# A minibinder for Weissella hypoxanthine-guanine phosphoribosyltransferase

How does a small protein grip a surface where charges surround a few greasy side chains? This site on hypoxanthine-guanine phosphoribosyltransferase from Weissella offers a helix rich in glutamate and arginine, with an exposed leucine, beside strands and loops bearing aromatic rings. A binder must cover the nonpolar parts without stranding the charges. All structures and outcomes here are computed, and none has been tested by experiment.

Target: MKMTLERTVLSPSDIEEMVARVAEELRLTLAEVERPVFVGVMKGAYIWMADLLRALDRDVEMDYIDVSSYVGTASTGRITIQRDVHTDLKGRTVVLLDEVIDTGLTLRYLKDDFIQRGAKRVYVAVAVDKREHPTDGGIRPDFVGAKVPNEFLVGYGMDYEEHFRSLKAVRVLSTSD

Starting binder, 78 residues: QKKRSKKSSKKDRLLEFLKKNREKLSKRFPGAPEAVEAMLKRLREGDDDEFVEEVRRVLKRMYKRFDPLLYEAAKKLQ

Modelled complex:
Amino acid sequence: MKMTLERTVLSPSDIEEMVARVAEELRLTLAEVERPVFVGVMKGAYIWMADLLRALDRDVEMDYIDVSSYVGTASTGRITIQRDVHTDLKGRTVVLLDEVIDTGLTLRYLKDDFIQRGAKRVYVAVAVDKREHPTDGGIRPDFVGAKVPNEFLVGYGMDYEEHFRSLKAVRVLSTSD
Amino acid sequence: QKKRSKKSSKKDRLLEFLKKNREKLSKRFPGAPEAVEAMLKRLREGDDDEFVEEVRRVLKRMYKRFDPLLYEAAKKLQ
Repeated sequence: MKMTLERTVLSPSDIEEMVARVAEELRLTLAEVERPVFVGVMKGAYIWMADLLRALDRDVEMDYIDVSSYVGTASTGRITIQRDVHTDLKGRTVVLLDEVIDTGLTLRYLKDDFIQRGAKRVYVAVAVDKREHPTDGGIRPDFVGAKVPNEFLVGYGMDYEEHFRSLKAVRVLSTSD
Repeated sequence: QKKRSKKSSKKDRLLEFLKKNREKLSKRFPGAPEAVEAMLKRLREGDDDEFVEEVRRVLKRMYKRFDPLLYEAAKKLQ
């Protein structure tokens, strides 16, 4: 199989700008919140979370959750938690972080689950939004870094079979025999 | 009784700024309407100088970098 990186959708400087903007939006939104908890949906949120929290430059609690919706190469539509949060979410303001939203199924499930566990408020912040309509999947992120085309994207946490996840830019990937 | 606190004056300016710019701020990102209403409520009910200073700084940075047209209005938060 041949993998070709075609075009850049978000340059490194575009990403820096979106991180800075979302950090300010978070600062504004969380100004009255004493100790927010940031939860990254791993592994995709790894880089987004690191950049965003360093830009936010504030004392926060950090945790992560590792989920899968696949059995083999096929999506099952079911969420399997590989590693759950260790933080007690009761009464907490939580910011749920993911690098991309396309169907919204994982984020909707996790947001509802955290609320059921007693979180006072759950915000959702995504680096990129691939959806044609912002309400597709029944969830609207509270913060969006960039609206991007609904193409096969890699970089900035988005991967293809663990390839390209650490690219500094967001790029379109094509595959061929 | 000799002097009025500058912090009181800054709170009043911030409150007026938020009221005047409520609609535009609420459109900046999806979570903004909730954030704006929470700030308005906190300013009306509280006396919290650190909150006022933090919000003032954030708004000035946001406008200066990301919305220069509104930056002139934000300067009034001085």

Each candidate is compared with the reference, the best design so far, which at first is the starting binder.

1. What do P30E and E34D do together? They bring a large predicted loss. The binder's loop residue Pro30 rests against target Arg140, Pro141 and Asp142, while Glu34 in its second helix forms a salt bridge with target Arg121. No reliable complex emerges. An acid near Asp142 or a shorter reach toward Arg121 could be responsible.

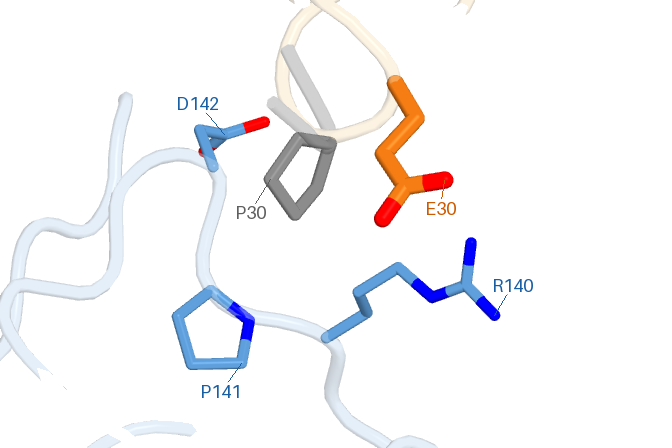
P30E overlaid on the earlier pose near target Arg140, Pro141 and Asp142, with the old side chain gray, the new one orange and target residues blue. In every panel, a dashed line is a polar contact in that particular model; a bond that most other predictions lack is treated as absent in the text.

2. How does the binder fare with F29L and A38K? It is predicted to bind much worse. Its loop residue Phe29 packs against target Glu25 and Phe143, whereas Ala38 in the second helix only grazes target Glu32. The variant's placement is uncertain, though leucine plausibly covers less surface than the ring.

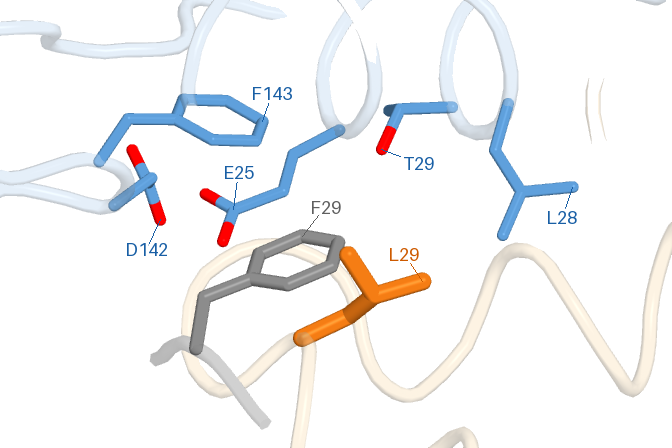
F29L with target Glu25, Leu28, Thr29, Asp142 and Phe143.

3. What follows from E54D alone? Predicted affinity is far lower. Glu54, in the binder's third helix, only brushes target Arg27, yet shortening it leaves no dependable pose. So slight a contact does not explain the result.

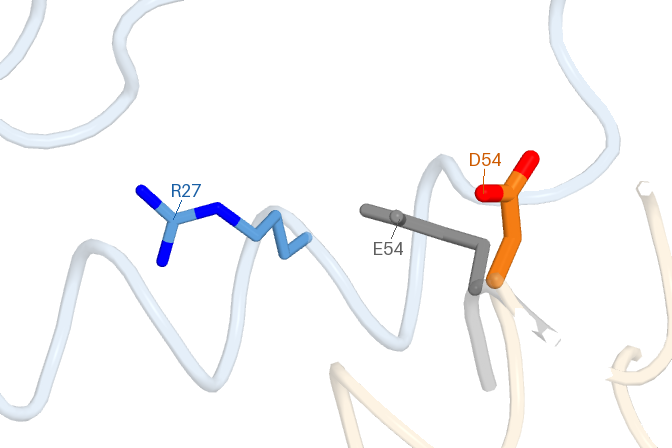
E54D overlaid on the earlier pose beside target Arg27.

4. What about V55I and V58I in the third helix? The pair is predicted to be beneficial. Binder Val55 skims target Leu28 and Ala31, whereas Ile55 packs against Leu28. Ile58 keeps valine's contacts with target Arg27 and Leu28. The extra carbons probably fill space around the leucine, though neither change is tested separately. Both enter the reference.

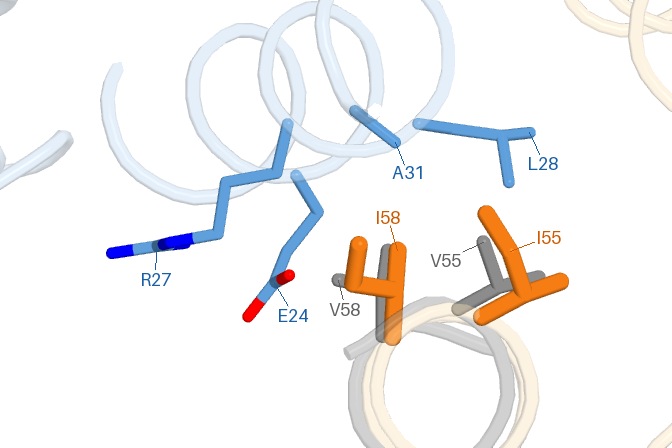
V55I and V58I with target Glu24, Arg27, Leu28 and Ala31.

5. How do F29Y and R42K compare with the new reference? They are predicted to be severely damaging. Tyrosine adds a hydroxyl to the binder ring lying against target Glu25 and Phe143. Lysine replaces a second-helix arginine that scarcely meets target Glu32. The complex cannot be modelled with confidence, and the old contacts offer no clear cause.

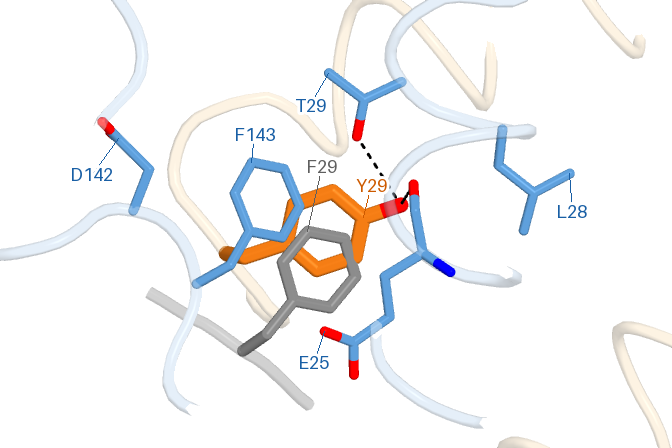
F29Y with target Glu25, Leu28, Thr29, Asp142 and Phe143.

6. What comes of E34R with E54W? The result is a large predicted loss. Binder Arg34 would face target Arg121, exchanging a salt bridge for likely repulsion. Tryptophan also adds bulk where Glu54 now grazes target Ala31. With no trustworthy pose, their effects cannot be separated.

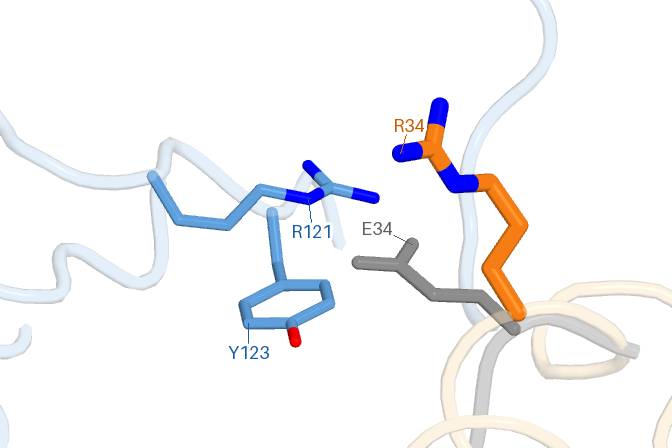
E34R overlaid on the earlier pose near target Arg121 and Tyr123.

7. What happens when the loop takes F29R and P30G? Predicted affinity is much lower, and the binding geometry is unresolved. The binder gives up both the ring against target Glu25 and Phe143 and the proline against target residues 140 to 142. Glycine may also loosen the loop.

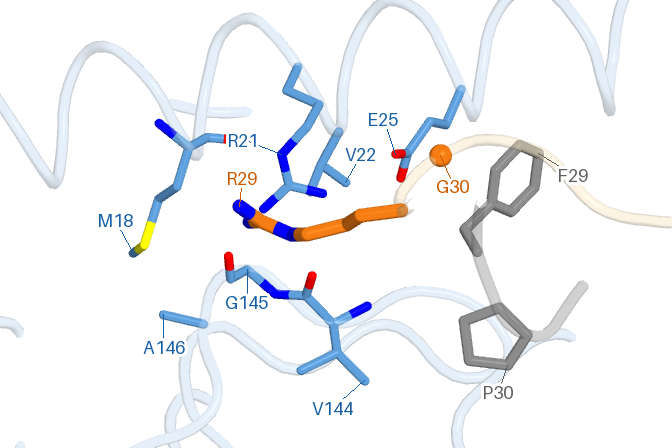
F29R and P30G overlaid on the earlier pose, with target Met18, Arg21, Val22, Glu25 and Val144 to Ala146.

8. How does F29L fare alongside F66H? This pair is predicted to be strongly deleterious. Besides losing the loop's aromatic ring, the binder gets a more polar one in its third helix, where Phe66 covers target Ala20 and Arg21. No convincing complex forms. Both candidates with Leu29 fare poorly, but each carries a second change.

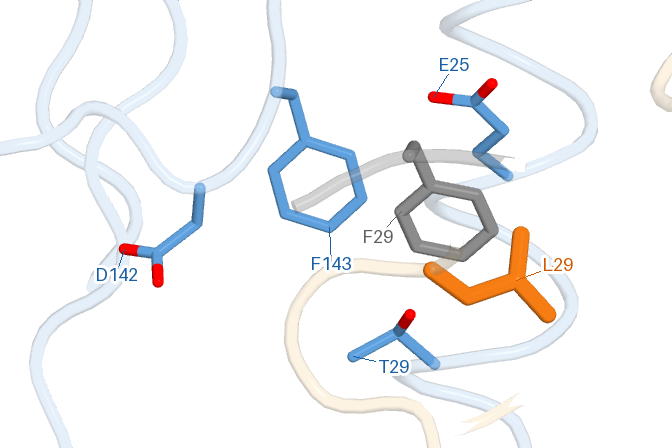
F29L with target Glu25, Thr29, Asp142 and Phe143.

9. What do F29Y, R42K and E54K do as a set? They give a predicted gain. Binder Tyr29 keeps the packing on target Glu25 and Phe143 and adds hydrogen bonds to the Glu25 backbone and to Thr29. Lys42 packs against target Glu32 and forms a salt bridge with it. Lys54 packs on target Ala31 and hydrogen-bonds to its backbone, where glutamate barely reached.

Only E54K distinguishes this candidate from the fifth, so it makes the difference in this background. Lysine can donate a hydrogen bond to a backbone carbonyl, which glutamate normally cannot, and this may steady the other contacts. All three changes join the reference.

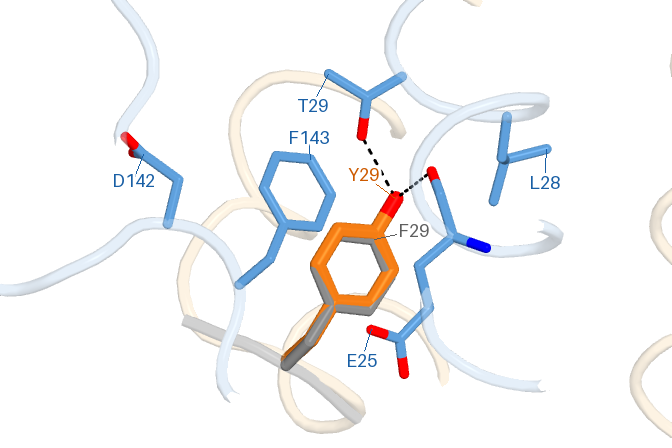
F29Y with target Glu25, Leu28, Thr29, Asp142 and Phe143.

10. What is the effect of M39L, I55M and R65M? The candidate is predicted to bind far worse. Binder Met39, in the second helix, and Ile55 both pack on target Leu28, while Arg65 in the third helix pairs with target Glu17. No pose is credible. Reshaped packing, the removed charge or both may be the cause.

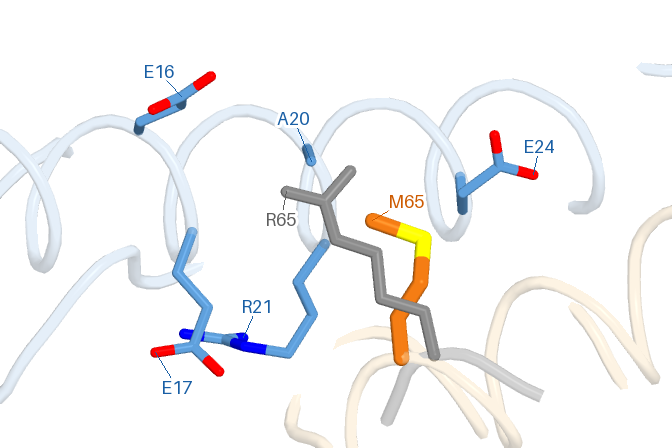
R65M with target Glu16, Glu17, Ala20, Arg21 and Glu24.

11. Where do E34L, K42I and R61H lead? They lead to a large predicted loss. Binder Glu34, Lys42 and Arg61 form salt bridges with target Arg121, Glu32 and Glu24, respectively, and Glu34 by now also packs on and hydrogen-bonds to target Tyr123. The largely uncharged replacements probably cannot sustain these pairings, and the binder finds no well-defined position.

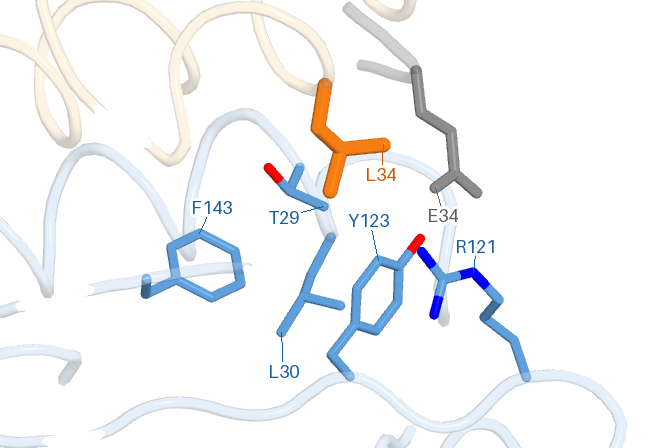
E34L overlaid on the earlier pose, with target Thr29, Leu30, Arg121, Tyr123 and Phe143.

12. What does M39I do by itself? Predicted affinity is far lower. Isoleucine still packs on target Leu28, as methionine does, and binder Phe66 gains contact with target Glu24. However, binder Tyr29 loses both hydrogen bonds and its packing on target Phe143. The branched side chain may shift how the binder sits, at a cost elsewhere in the interface.

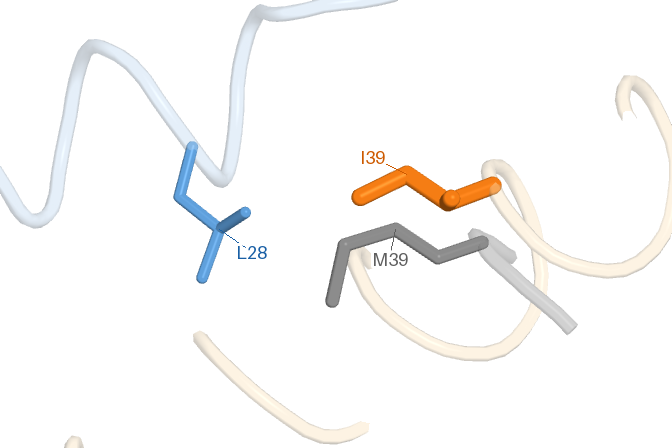
M39I beside target Leu28.

13. How do P30V and R65H perform? They are predicted to be highly damaging, leaving the binding mode uncertain. Valine lacks the ring with which binder Pro30 meets target residues 140 to 142. Histidine, shorter and mostly neutral, is unlikely to keep Arg65's salt bridge to target Glu17.

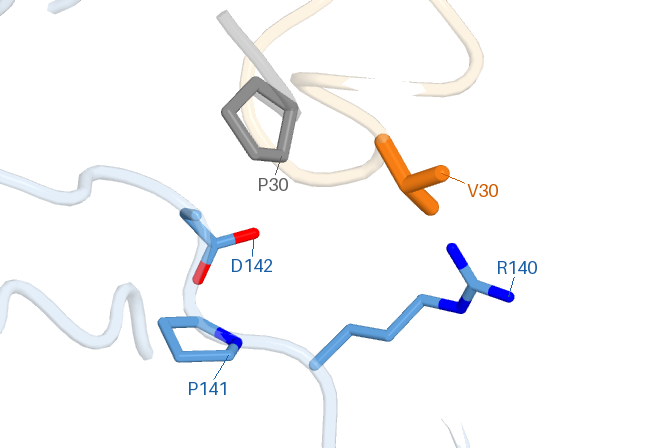
P30V with target Arg140, Pro141 and Asp142.

14. What results from R28K, M39H and K42Q? The binder is predicted to bind much worse, with no reliable placement. Its first-helix Arg28 only skims target Glu25. The other changes put a polar ring by target Leu28 and remove the charge paired with target Glu32, making them likelier, though unproven, causes.

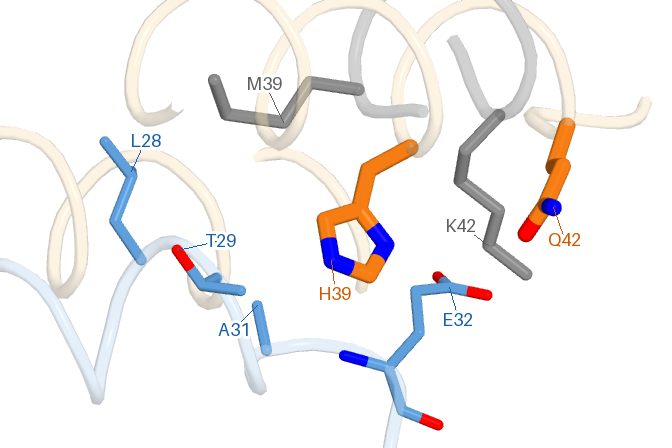
K42Q and M39H overlaid on the earlier pose, with target Leu28, Thr29, Ala31 and Glu32.

15. What about R61Y alone? It is predicted to be strongly deleterious. Binder Arg61 packs against target Glu24 and forms a salt bridge with it, despite lying near the like charge of target Arg27. Tyrosine yields no dependable complex, suggesting that the salt bridge outweighs that repulsion or that the ring fits badly.

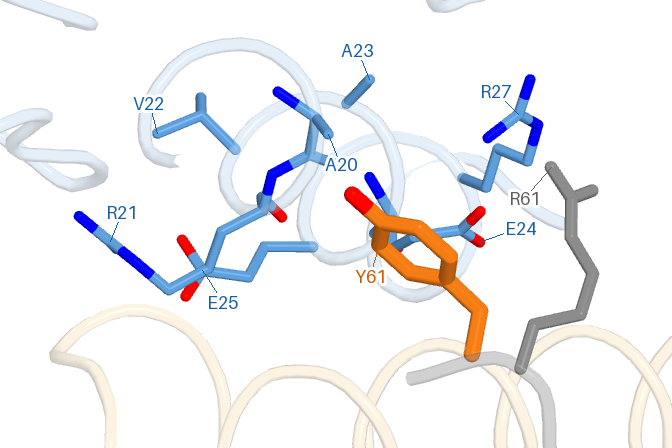
R61Y overlaid on the earlier pose, with target Ala20 to Glu25 and Arg27.

16. What happens with G31K in the second helix? Predicted affinity is much lower. Binder Gly31 comes close enough to target Asp142 for a hydrogen bond between their backbones. The lysine variant cannot be placed with confidence, perhaps because its long, charged side chain does not fit there.

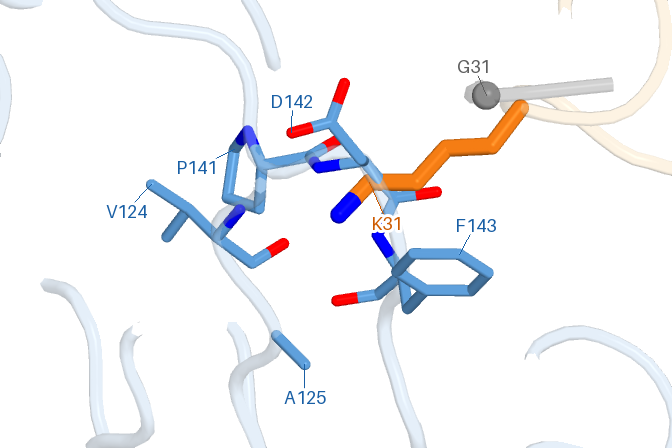
G31K overlaid on the earlier pose, with target Val124, Ala125, Pro141, Asp142 and Phe143.

17. How do Y29W and E34D compare with the reference? They are predicted to bind worse. Binder Trp29 packs on target Glu25 and Phe143 and reaches Leu28, but lacks tyrosine's two hydrogen bonds. Asp34 keeps the salt bridge to target Arg121 while losing the contacts with Tyr123. Binder Lys42 also loses its salt bridge to target Glu32. The added packing apparently cannot repay these losses.

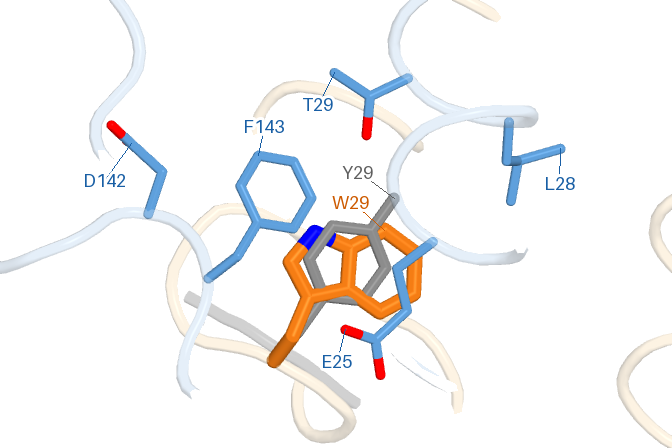
Y29W with target Glu25, Leu28, Thr29, Asp142 and Phe143.

18. What does G31A do? It is predicted to be advantageous. Binder Ala31 keeps glycine's backbone hydrogen bond to target Asp142 and adds packing against target Tyr123, Asp142 and Phe143. A methyl group seems to fill a space unsuited to lysine, and alanine may also stabilize the helix. The change is kept.

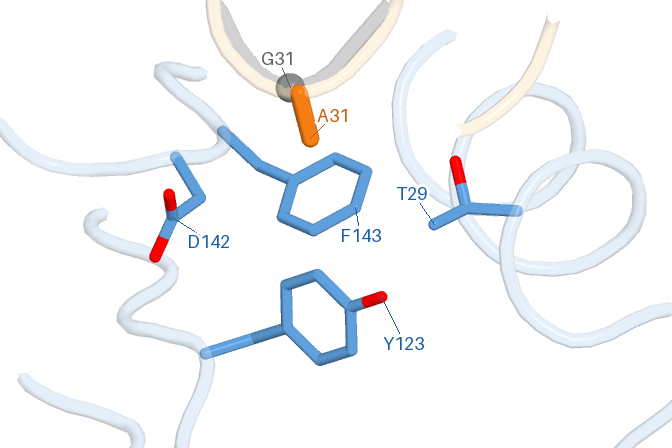
G31A with target Thr29, Tyr123, Asp142 and Phe143.

This last candidate is the best overall. It carries F29Y, G31A, R42K, E54K, V55I and V58I, has a confidently modelled interface, and is predicted to bind far better than the start.

Final binder: QKKRSKKSSKKDRLLEFLKKNREKLSKRYPAAPEAVEAMLKKLREGDDDEFVEKIRRILKRMYKRFDPLLYEAAKKLQ

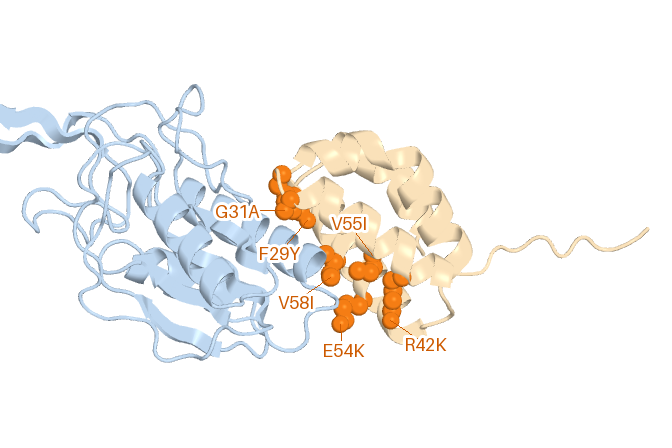
The final complex, with the target pale blue, the binder pale orange and side chains that differ from the start as orange spheres.

What does this target want from a binder? The predictions favor a nonpolar cluster around target Leu28, made of binder Met39, Ile55, Ile58, Leu59 and Met62, with Phe66 covering target Ala20 and Arg21. Near target Phe143 they favor Tyr29 for packing and hydrogen bonds, Pro30 against the target loop, and a small alanine at position 31.

Around these, they favor long charged side chains: binder Glu34 toward target Arg121 and Tyr123, Arg61 toward Glu24, and Arg65 toward Glu17. Tyr29 and Lys42, which packs on target Glu32, are favored in company with Lys54 at the backbone of target Ala31.

The single changes argue against isoleucine at binder position 39, lysine at 31, aspartate at 54 and tyrosine at 61. Replacing Pro30, Glu34 or Arg65 also accompanies predicted losses, but only in combinations, so the case for keeping each is less certain.